# Fitting a nanobody to a GCN5 acetyltransferase

How does a binder grip a surface where oily side chains sit among charged and polar ones? Burying the first kind pays off, but stripping water from the others costs energy unless they find new partners. This site on the N-acetyltransferase GCN5 from Alteromonadaceae poses that problem to a 116-residue nanobody. All changes in binding described here are computed from predicted structures, not measured.

Target sequence: MLIREAQAFDIVDFNRIRNQLSDNTLPDDISISQNCYLNYLTKYGKGWVAMQNNLITGYVICSKKESSIWALFVDQAHHRQGIGSALLTQAINWLNQNGINKVYLSTGQNSQAEHFYQKQGWQKGSLLNNGQVTYSLSTL

Starting nanobody: EVQLVESGGGLVQAGGSLGLSCSASGLISGVIAVGWYRQAPGKQREFVARISDDGSTKYADTVKGRFTISRDNAKNTVYLQMNSLKPEDTAVYYCSSTIVYGGTYWGQGTLVTVSS

In silico complex, binder last:
């Protein structure tokens, strides 16, 4: 497994990976624009990709604007190989280096992702009115 | 806690104008779009207008040229200016906020009635 910084040309793979995951489908009339991704890869945050056999198997994008993990997705065929944990570590380290010591995210209530974050030591917060639950991690 | 609160609904004569606003309380990470939907009695909720995080906008064909969506990020508020209103625009208007993981927040709705 190789982890590198995400580039603009990786955006096609971000869409491929997230579109394969049924729990995270966007409404049909909404998509994430290339400019939105670029803003979060550059001026609002940073991103990384995990690679195996020249294929992108996962990505993370974090935001210092929102003190958050903005997106974390792993290709369904490559789950349970530590890819999510490795990507999350990269994002948290970068946020810490940028002065952010409490990191936030949200995920679906009772999802496998919620279980993943609990195992990573994230603290459960509030249930939101869209079925998402907030989580936080303090790194000091 | 995140809440979306619509305001500005009311009764207006056909050909008139009305401005709606939607205020969000609380901070949600990952908002990629905010917008407006509407539901007339006995009909399904339909898309009206959307403004994305990059500022791009989209409108339903039935409102193009008459409605304008805008936002004020400092006030965490989204606006819908509705001009040249028709009786067919009568509906409950709902504010929406969509996050990168696919969830959508909804407001409670504000009624707009356009009389002939």
């Amino acid at each position: 497994m190789l982890i590198r910084e995400a580039q603009a040309f990786d955006i096609v793979d971000f869409n491929r990976i997230r579109n394969q995951l049924s729990d995270n489908t966007l409404p049909d009339d909404i998509s994430i624009s290339q400019n939105c991704y670029l803003n979060y890869l550059t001026k609002y945050g940073k991103g990384w990709v995990a690679m195996q056999n020249n294929l992108i198997t996962g990505y993370v994008i974090c935001s210092k604007k929102e003190s958050s993990i903005w997106a974390l997705f792993v290709d369904q065929a490559h789950h349970r190989q530590g890819i999510g944990s490795a990507l999350l570590t990269q994002a948290i380290n970068w946020l810490n280096q940028n002065g952010i010591n409490k990191v936030y995210l949200s995920t679906g209530q009772n999802s496998q992702a919620e279980h993943f974050y609990q195992k990573q030591g994230w603290q459960k917060g509030s249930l939101l009115n869209n079925g998402q639950v907030t989580y936080s991690l303090s790194t000091l | 806690e995140v809440q979306l609160v619509e305001s500005g609904g009311g009764l207006v004569q056909a050909g008139g104008s009305l401005g709606l606003s939607c205020s969000a309380s609380g901070l949600i990470s990952g908002v990629i779009a905010v917008g407006w939907y509407r539901q007339a009695p006995g009909k399904q909720r339909e898309f009206v207008a959307r403004i994305s995080d990059d500022g791009s906008t989209k409108y339903a064909d039935t409102v193009k040229g008459r409605f304008t969506i805008s936002r004020d990020n400092a006030k965490n508020t989204v606006y819908l200016q509705m001009n040249s209103l028709k009786p067919e625009d009568t509906a409950v208007y709902y504010c929406s906020s969509t996050i990168v993981y696919g969830g959508t927040y909804w407001g409670q709705g504000t009624l707009v009635t356009v009389s002939s």

Numbering runs sequentially along each chain rather than following an antibody scheme. Mutations are always in the nanobody, whose binding loops are CDR1, CDR2 and CDR3. Each design is built on, and compared with, the best design so far.

## Charged and polar groups in CDR2 and CDR3

What does R50M/D53Y do in CDR2?

Prediction: It underperforms badly in silico and is dropped. Originally, binder Arg50 makes a salt bridge and a hydrogen bond with target Asp29, while binder Asp53 grazes target Cys36, Tyr40, Tyr44 and Lys65. Losing either charge may hurt, but the mutant cannot be placed reliably.

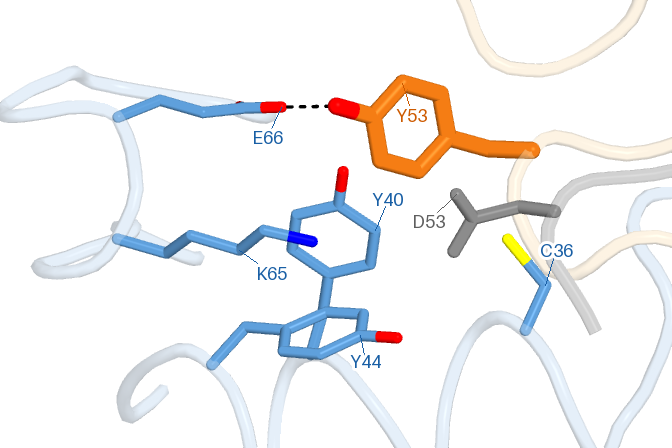
D53Y near target Cys36, Tyr40, Tyr44 and Lys65, with the old side chain gray, the new one orange and target residues blue. These views use one predicted model apiece and draw its polar contacts as dashes; the discussion ignores those that don't recur across predictions.

How does Y101R/G103S fare in CDR3?

Prediction: Expected affinity is about the same, so the starting design stays. Binder Tyr101 rests against target Ala71 and Phe73, whereas arginine hydrogen-bonds to the backbone of target Ile69 and Ser106. Binder Ser103 adds a hydrogen bond to target Gln132. The gains may offset the losses.

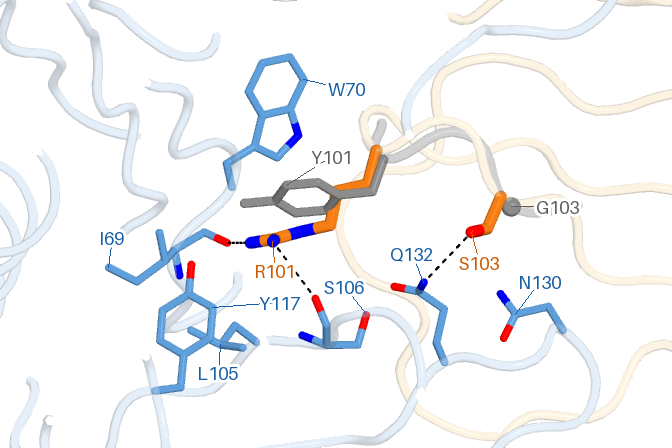
Y101R/G103S with target Ile69, Trp70, Ser106 and Gln132.

What about D53N/I99K?

Prediction: This design is predicted to bind far worse and is discarded. It neutralizes binder Asp53 and puts a charge where binder Ile99 leans on target Gln132. No dependable complex emerges to show which matters more.

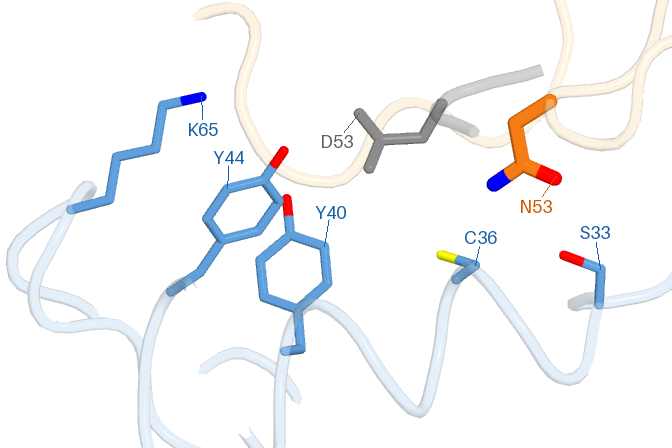
D53N beside target Ser33, Cys36, Tyr40 and Lys65.

What happens with D53I/D54N?

Prediction: The pair is expected to reduce affinity and is not kept. Both acids go, including binder Asp54, which hydrogen-bonds to target Ser33 and lies against target Asn35. The new contacts are uncertain.

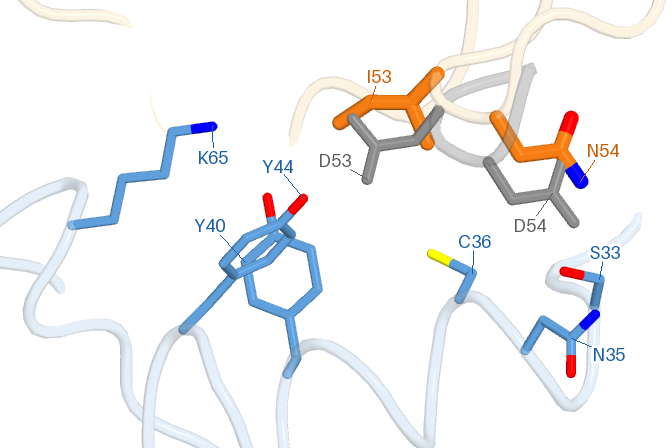
D53I/D54N with target Ser33, Asn35, Cys36 and Lys65.

And D53N/G102E?

Prediction: It underperforms heavily in silico, leaving the starting design in place. Binder Gly102 skims the target loop from Asn24 to Pro27, where glutamate may not fit. Like the other designs lacking binder Asp53, this one has no convincing placement, which implicates that aspartate without isolating it.

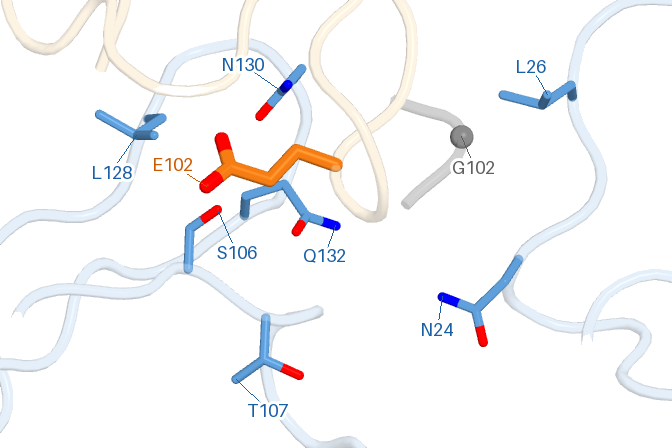
G102E overlaid on the earlier design's pose, near target Asn24, Leu26, Ser106 and Asn130.

What comes of S52L/D54G?

Prediction: It outperforms the start in silico and becomes the best design so far. Binder Ser52 has no consistent partner, but leucine reaches target Ser31 and Ser33. Binder Gly54 gives up the hydrogen bond to target Ser33, and the backbone of binder Asp53 picks one up. Binder Phe47 also meets target Asp29. Leucine may supply packing while glycine lets the loop adjust, though their effects are not separated.

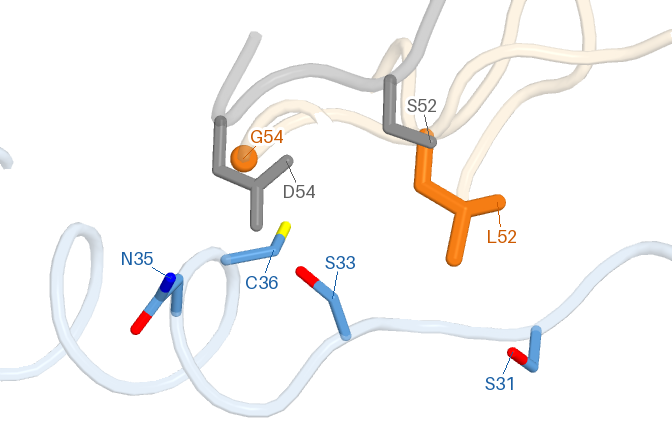
S52L/D54G against target Ser31, Ser33, Asn35 and Cys36.

## Along the CDR3 loop

With Leu52 and Gly54 carried forward, what does Y101L do?

Prediction: It is expected to reduce affinity sharply, so tyrosine stays. Leucine still touches target Phe73 but loses tyrosine's contact with target Trp70 and its hydrogen bond to the backbone of target Leu72. Since arginine is tolerated in an earlier pair, reach and hydrogen bonding may matter more than the ring itself.

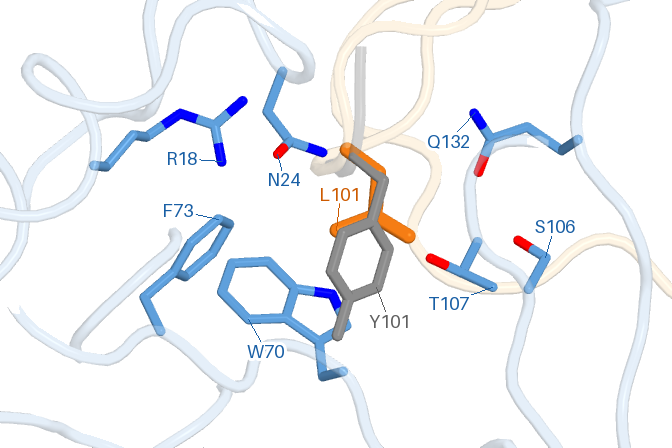
Y101L among target Asn24, Trp70 and Phe73.

How does T104K/Y105K compare?

Prediction: Predicted binding is much worse, and the pair is rejected. Binder Thr104 only brushes the target, but binder Tyr105 lies against target Asn129 and Asn130. Flexible, charged lysine may be a poor substitute for that flat ring, although the mutant's position is unresolved.

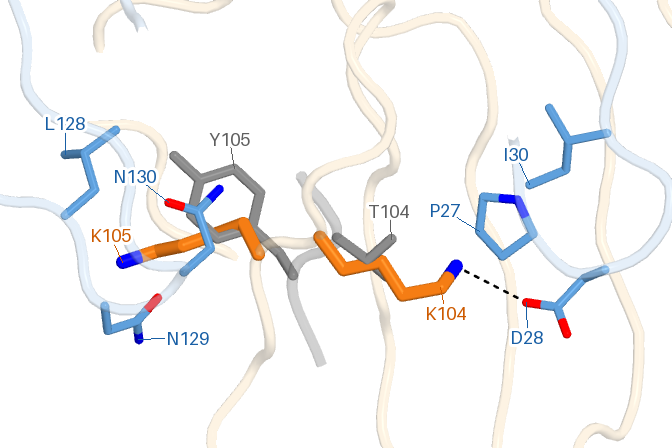
T104K/Y105K near target Pro27, Leu128, Asn129 and Asn130.

What is the effect of V100P/T104A?

Prediction: The design underperforms by a wide margin in silico and is set aside. Proline keeps valine's backbone hydrogen bond to target Arg18 and its contact with target Trp70, and binder position 104 stays peripheral, so local contacts explain little. Farther away, binder Arg50 loses its packing against target Ile30, and binder Asp53 its bond to target Ser33.

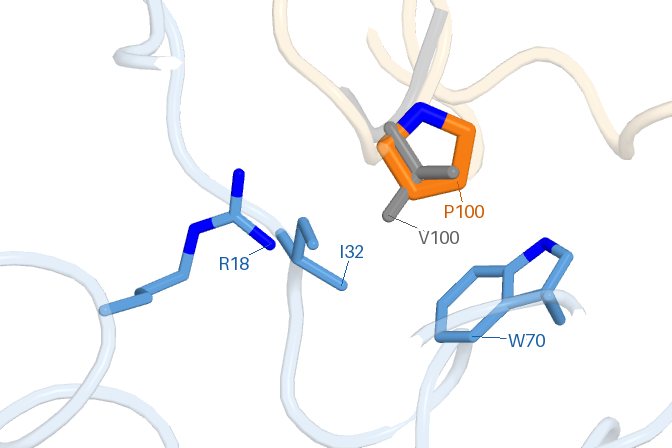
V100P with target Arg18, Ile32 and Trp70.

## Packing across the binding loops

What does I32K do in CDR1?

Prediction: A large drop in affinity is expected, and isoleucine stays. Binder Ile32 nestles against the target's Leu26, Ile30 and Ile32. The lysine version yields no trustworthy complex, plausibly because burying a charge in this oily patch is costly.

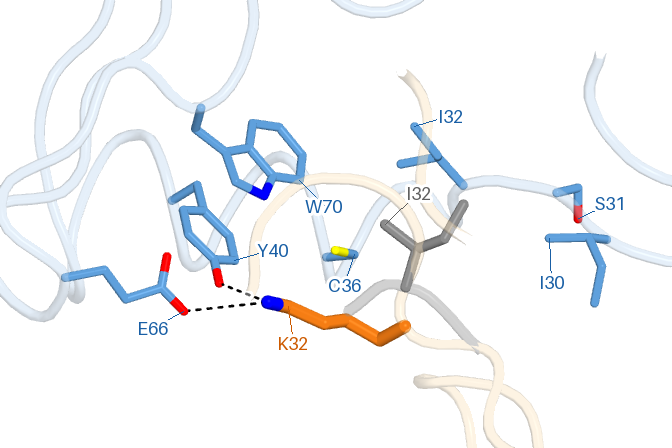
Binder mutation I32K beside target Ile30, Ile32 and Trp70.

Where does L52M/Y105G lead?

Prediction: It is predicted to bind worse and is not adopted. Methionine only grazes target Ile30 and Ser31, losing leucine's fit against the target serines. Glycine removes the ring that covers target Asn129 and Asn130. Either loss of packing could be responsible.

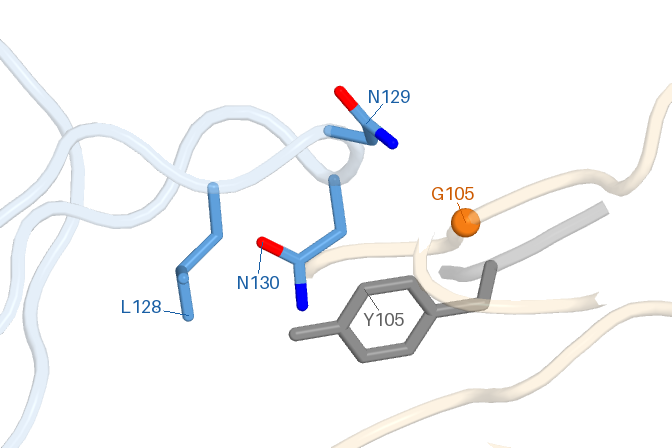
Y105G opposite target Leu128, Asn129 and Asn130.

How about L52S/V100Y?

Prediction: This pair underperforms in silico and is left behind. Binder Tyr100 reaches well beyond valine's contact with target Trp70, touching target Phe73 and hydrogen-bonding to target Tyr37 and Tyr59. However, binder Leu52's packing disappears, as does the salt bridge from binder Lys58 to target Asp29. Those losses may outweigh the gains, and tyrosine alone is untested.

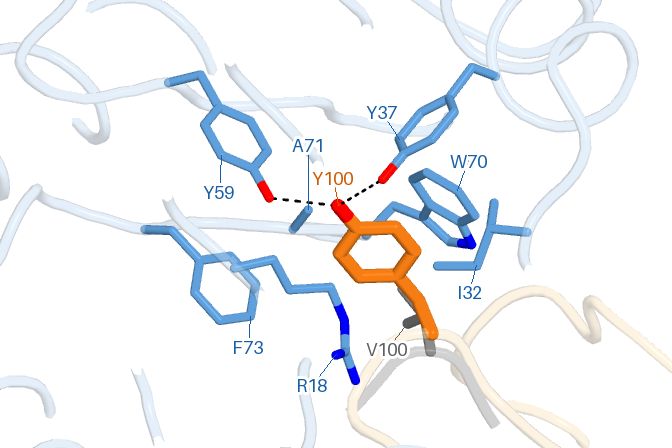
V100Y among target Arg18, Tyr37, Tyr59, Trp70 and Phe73.

What follows from G30S/L52E?

Prediction: The mutations are expected to reduce affinity greatly, and neither is kept. Serine loses binder Gly30's backbone hydrogen bond to target Glu66. Glutamate trades leucine's packing for glancing contacts and brings a negative charge near target Asp29, which may repel it.

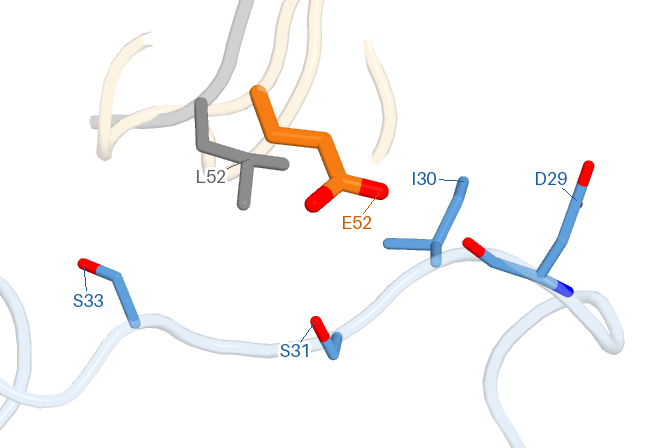
L52E near target Asp29, Ile30, Ser31 and Ser33.

## Where CDR3 and CDR1 meet the target's strands

What does Y105F change?

Prediction: It is expected to enhance affinity and is carried forward. Phenylalanine keeps tyrosine's contacts with target Asn129 and Asn130 and adds target Leu128. Only a hydroxyl is removed, so the less polar ring probably sits more comfortably beside that leucine.

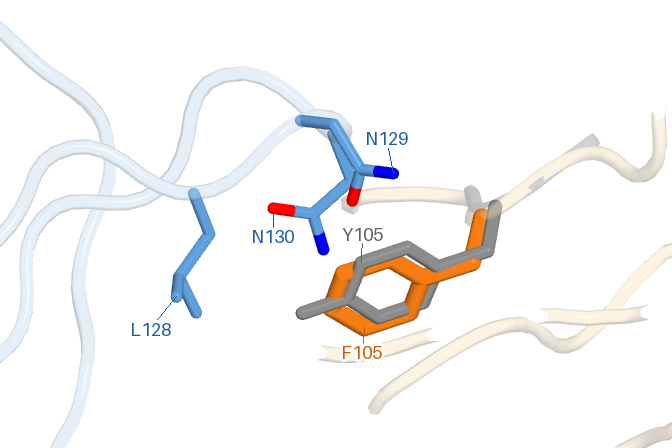
Y105F against target Leu128, Asn129 and Asn130.

How does S29R/A33D perform?

Prediction: It is predicted to bind far worse and is dropped. Binder Ser29 hydrogen-bonds to target Glu66, and binder Ala33 sits against target Ile30. Arginine could in principle pair with the glutamate, but aspartate would face an oily side chain. Without a reliable structure, that explanation is tentative.

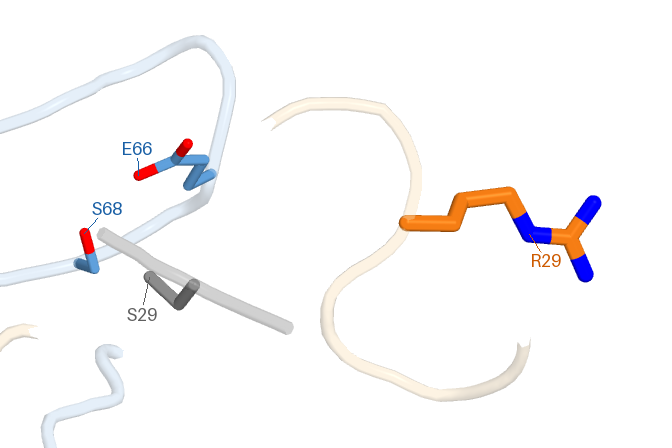
S29R with target Glu66 and Ser68.

What happens with S29L/I99N?

Prediction: The pair outperforms the best design so far in silico and is kept. Binder Asn99 hydrogen-bonds to target Gln132, which isoleucine merely touches. Binder Leu29 exchanges serine's bond to target Glu66 for faint contacts with target Glu66, Tyr104 and Leu105. Meanwhile, binder Tyr101 shifts from target Leu72 and Phe73 to target Ile69 and Leu105, and binder Gly54 gains a backbone bond to target Asn35. Pairing the asparagine and glutamine amides plausibly helps, but neither mutation is tested alone.

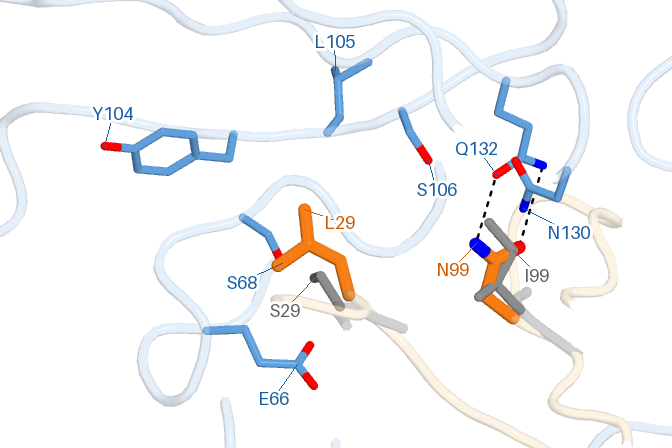
S29L/I99N with target Glu66, Tyr104, Leu105 and Gln132.

## The whole interface

The best design overall carries S29L/S52L/D54G/I99N/Y105F. It is predicted to bind far better than the start, and its interface is modelled with confidence.

Final sequence: EVQLVESGGGLVQAGGSLGLSCSASGLILGVIAVGWYRQAPGKQREFVARILDGGSTKYADTVKGRFTISRDNAKNTVYLQMNSLKPEDTAVYYCSSTNVYGGTFWGQGTLVTVSS

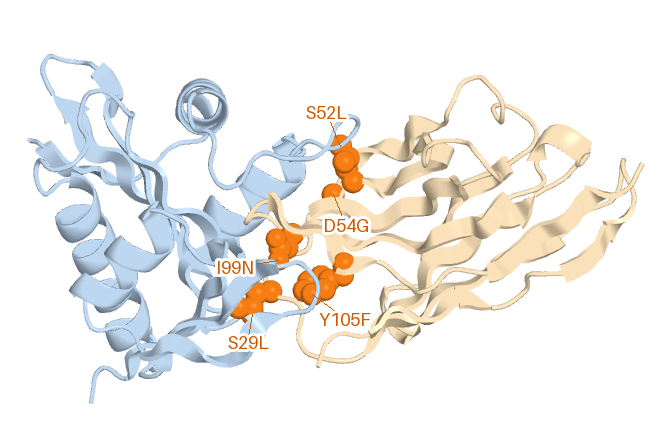
The final complex, with the target pale blue, the binder pale orange and side chains that differ from the start as orange spheres.

What does this target want? The predictions favor uncharged side chains over its Leu26, Pro27 and Ile30, supplied by binder Ile32, Ala33 and Thr98. Beside that patch, binder Arg50 and Lys58 offer positive groups to target Asp29. In CDR2, they favor leucine at 52 together with glycine at 54, with Asp53 retained.

In CDR3, the favored combination is an amide at 99 facing target Gln132, valine at 100 against target Trp70, a long hydrogen-bonding side chain such as tyrosine at 101, and a nonpolar ring at 105 beside target Leu128.

The clearest things to avoid are lysine at binder position 32 and leucine at 101. Paired mutations also argue, less directly, against acids at 33 or 52, replacing Gly30 or Asp53, and removing the ring at 105.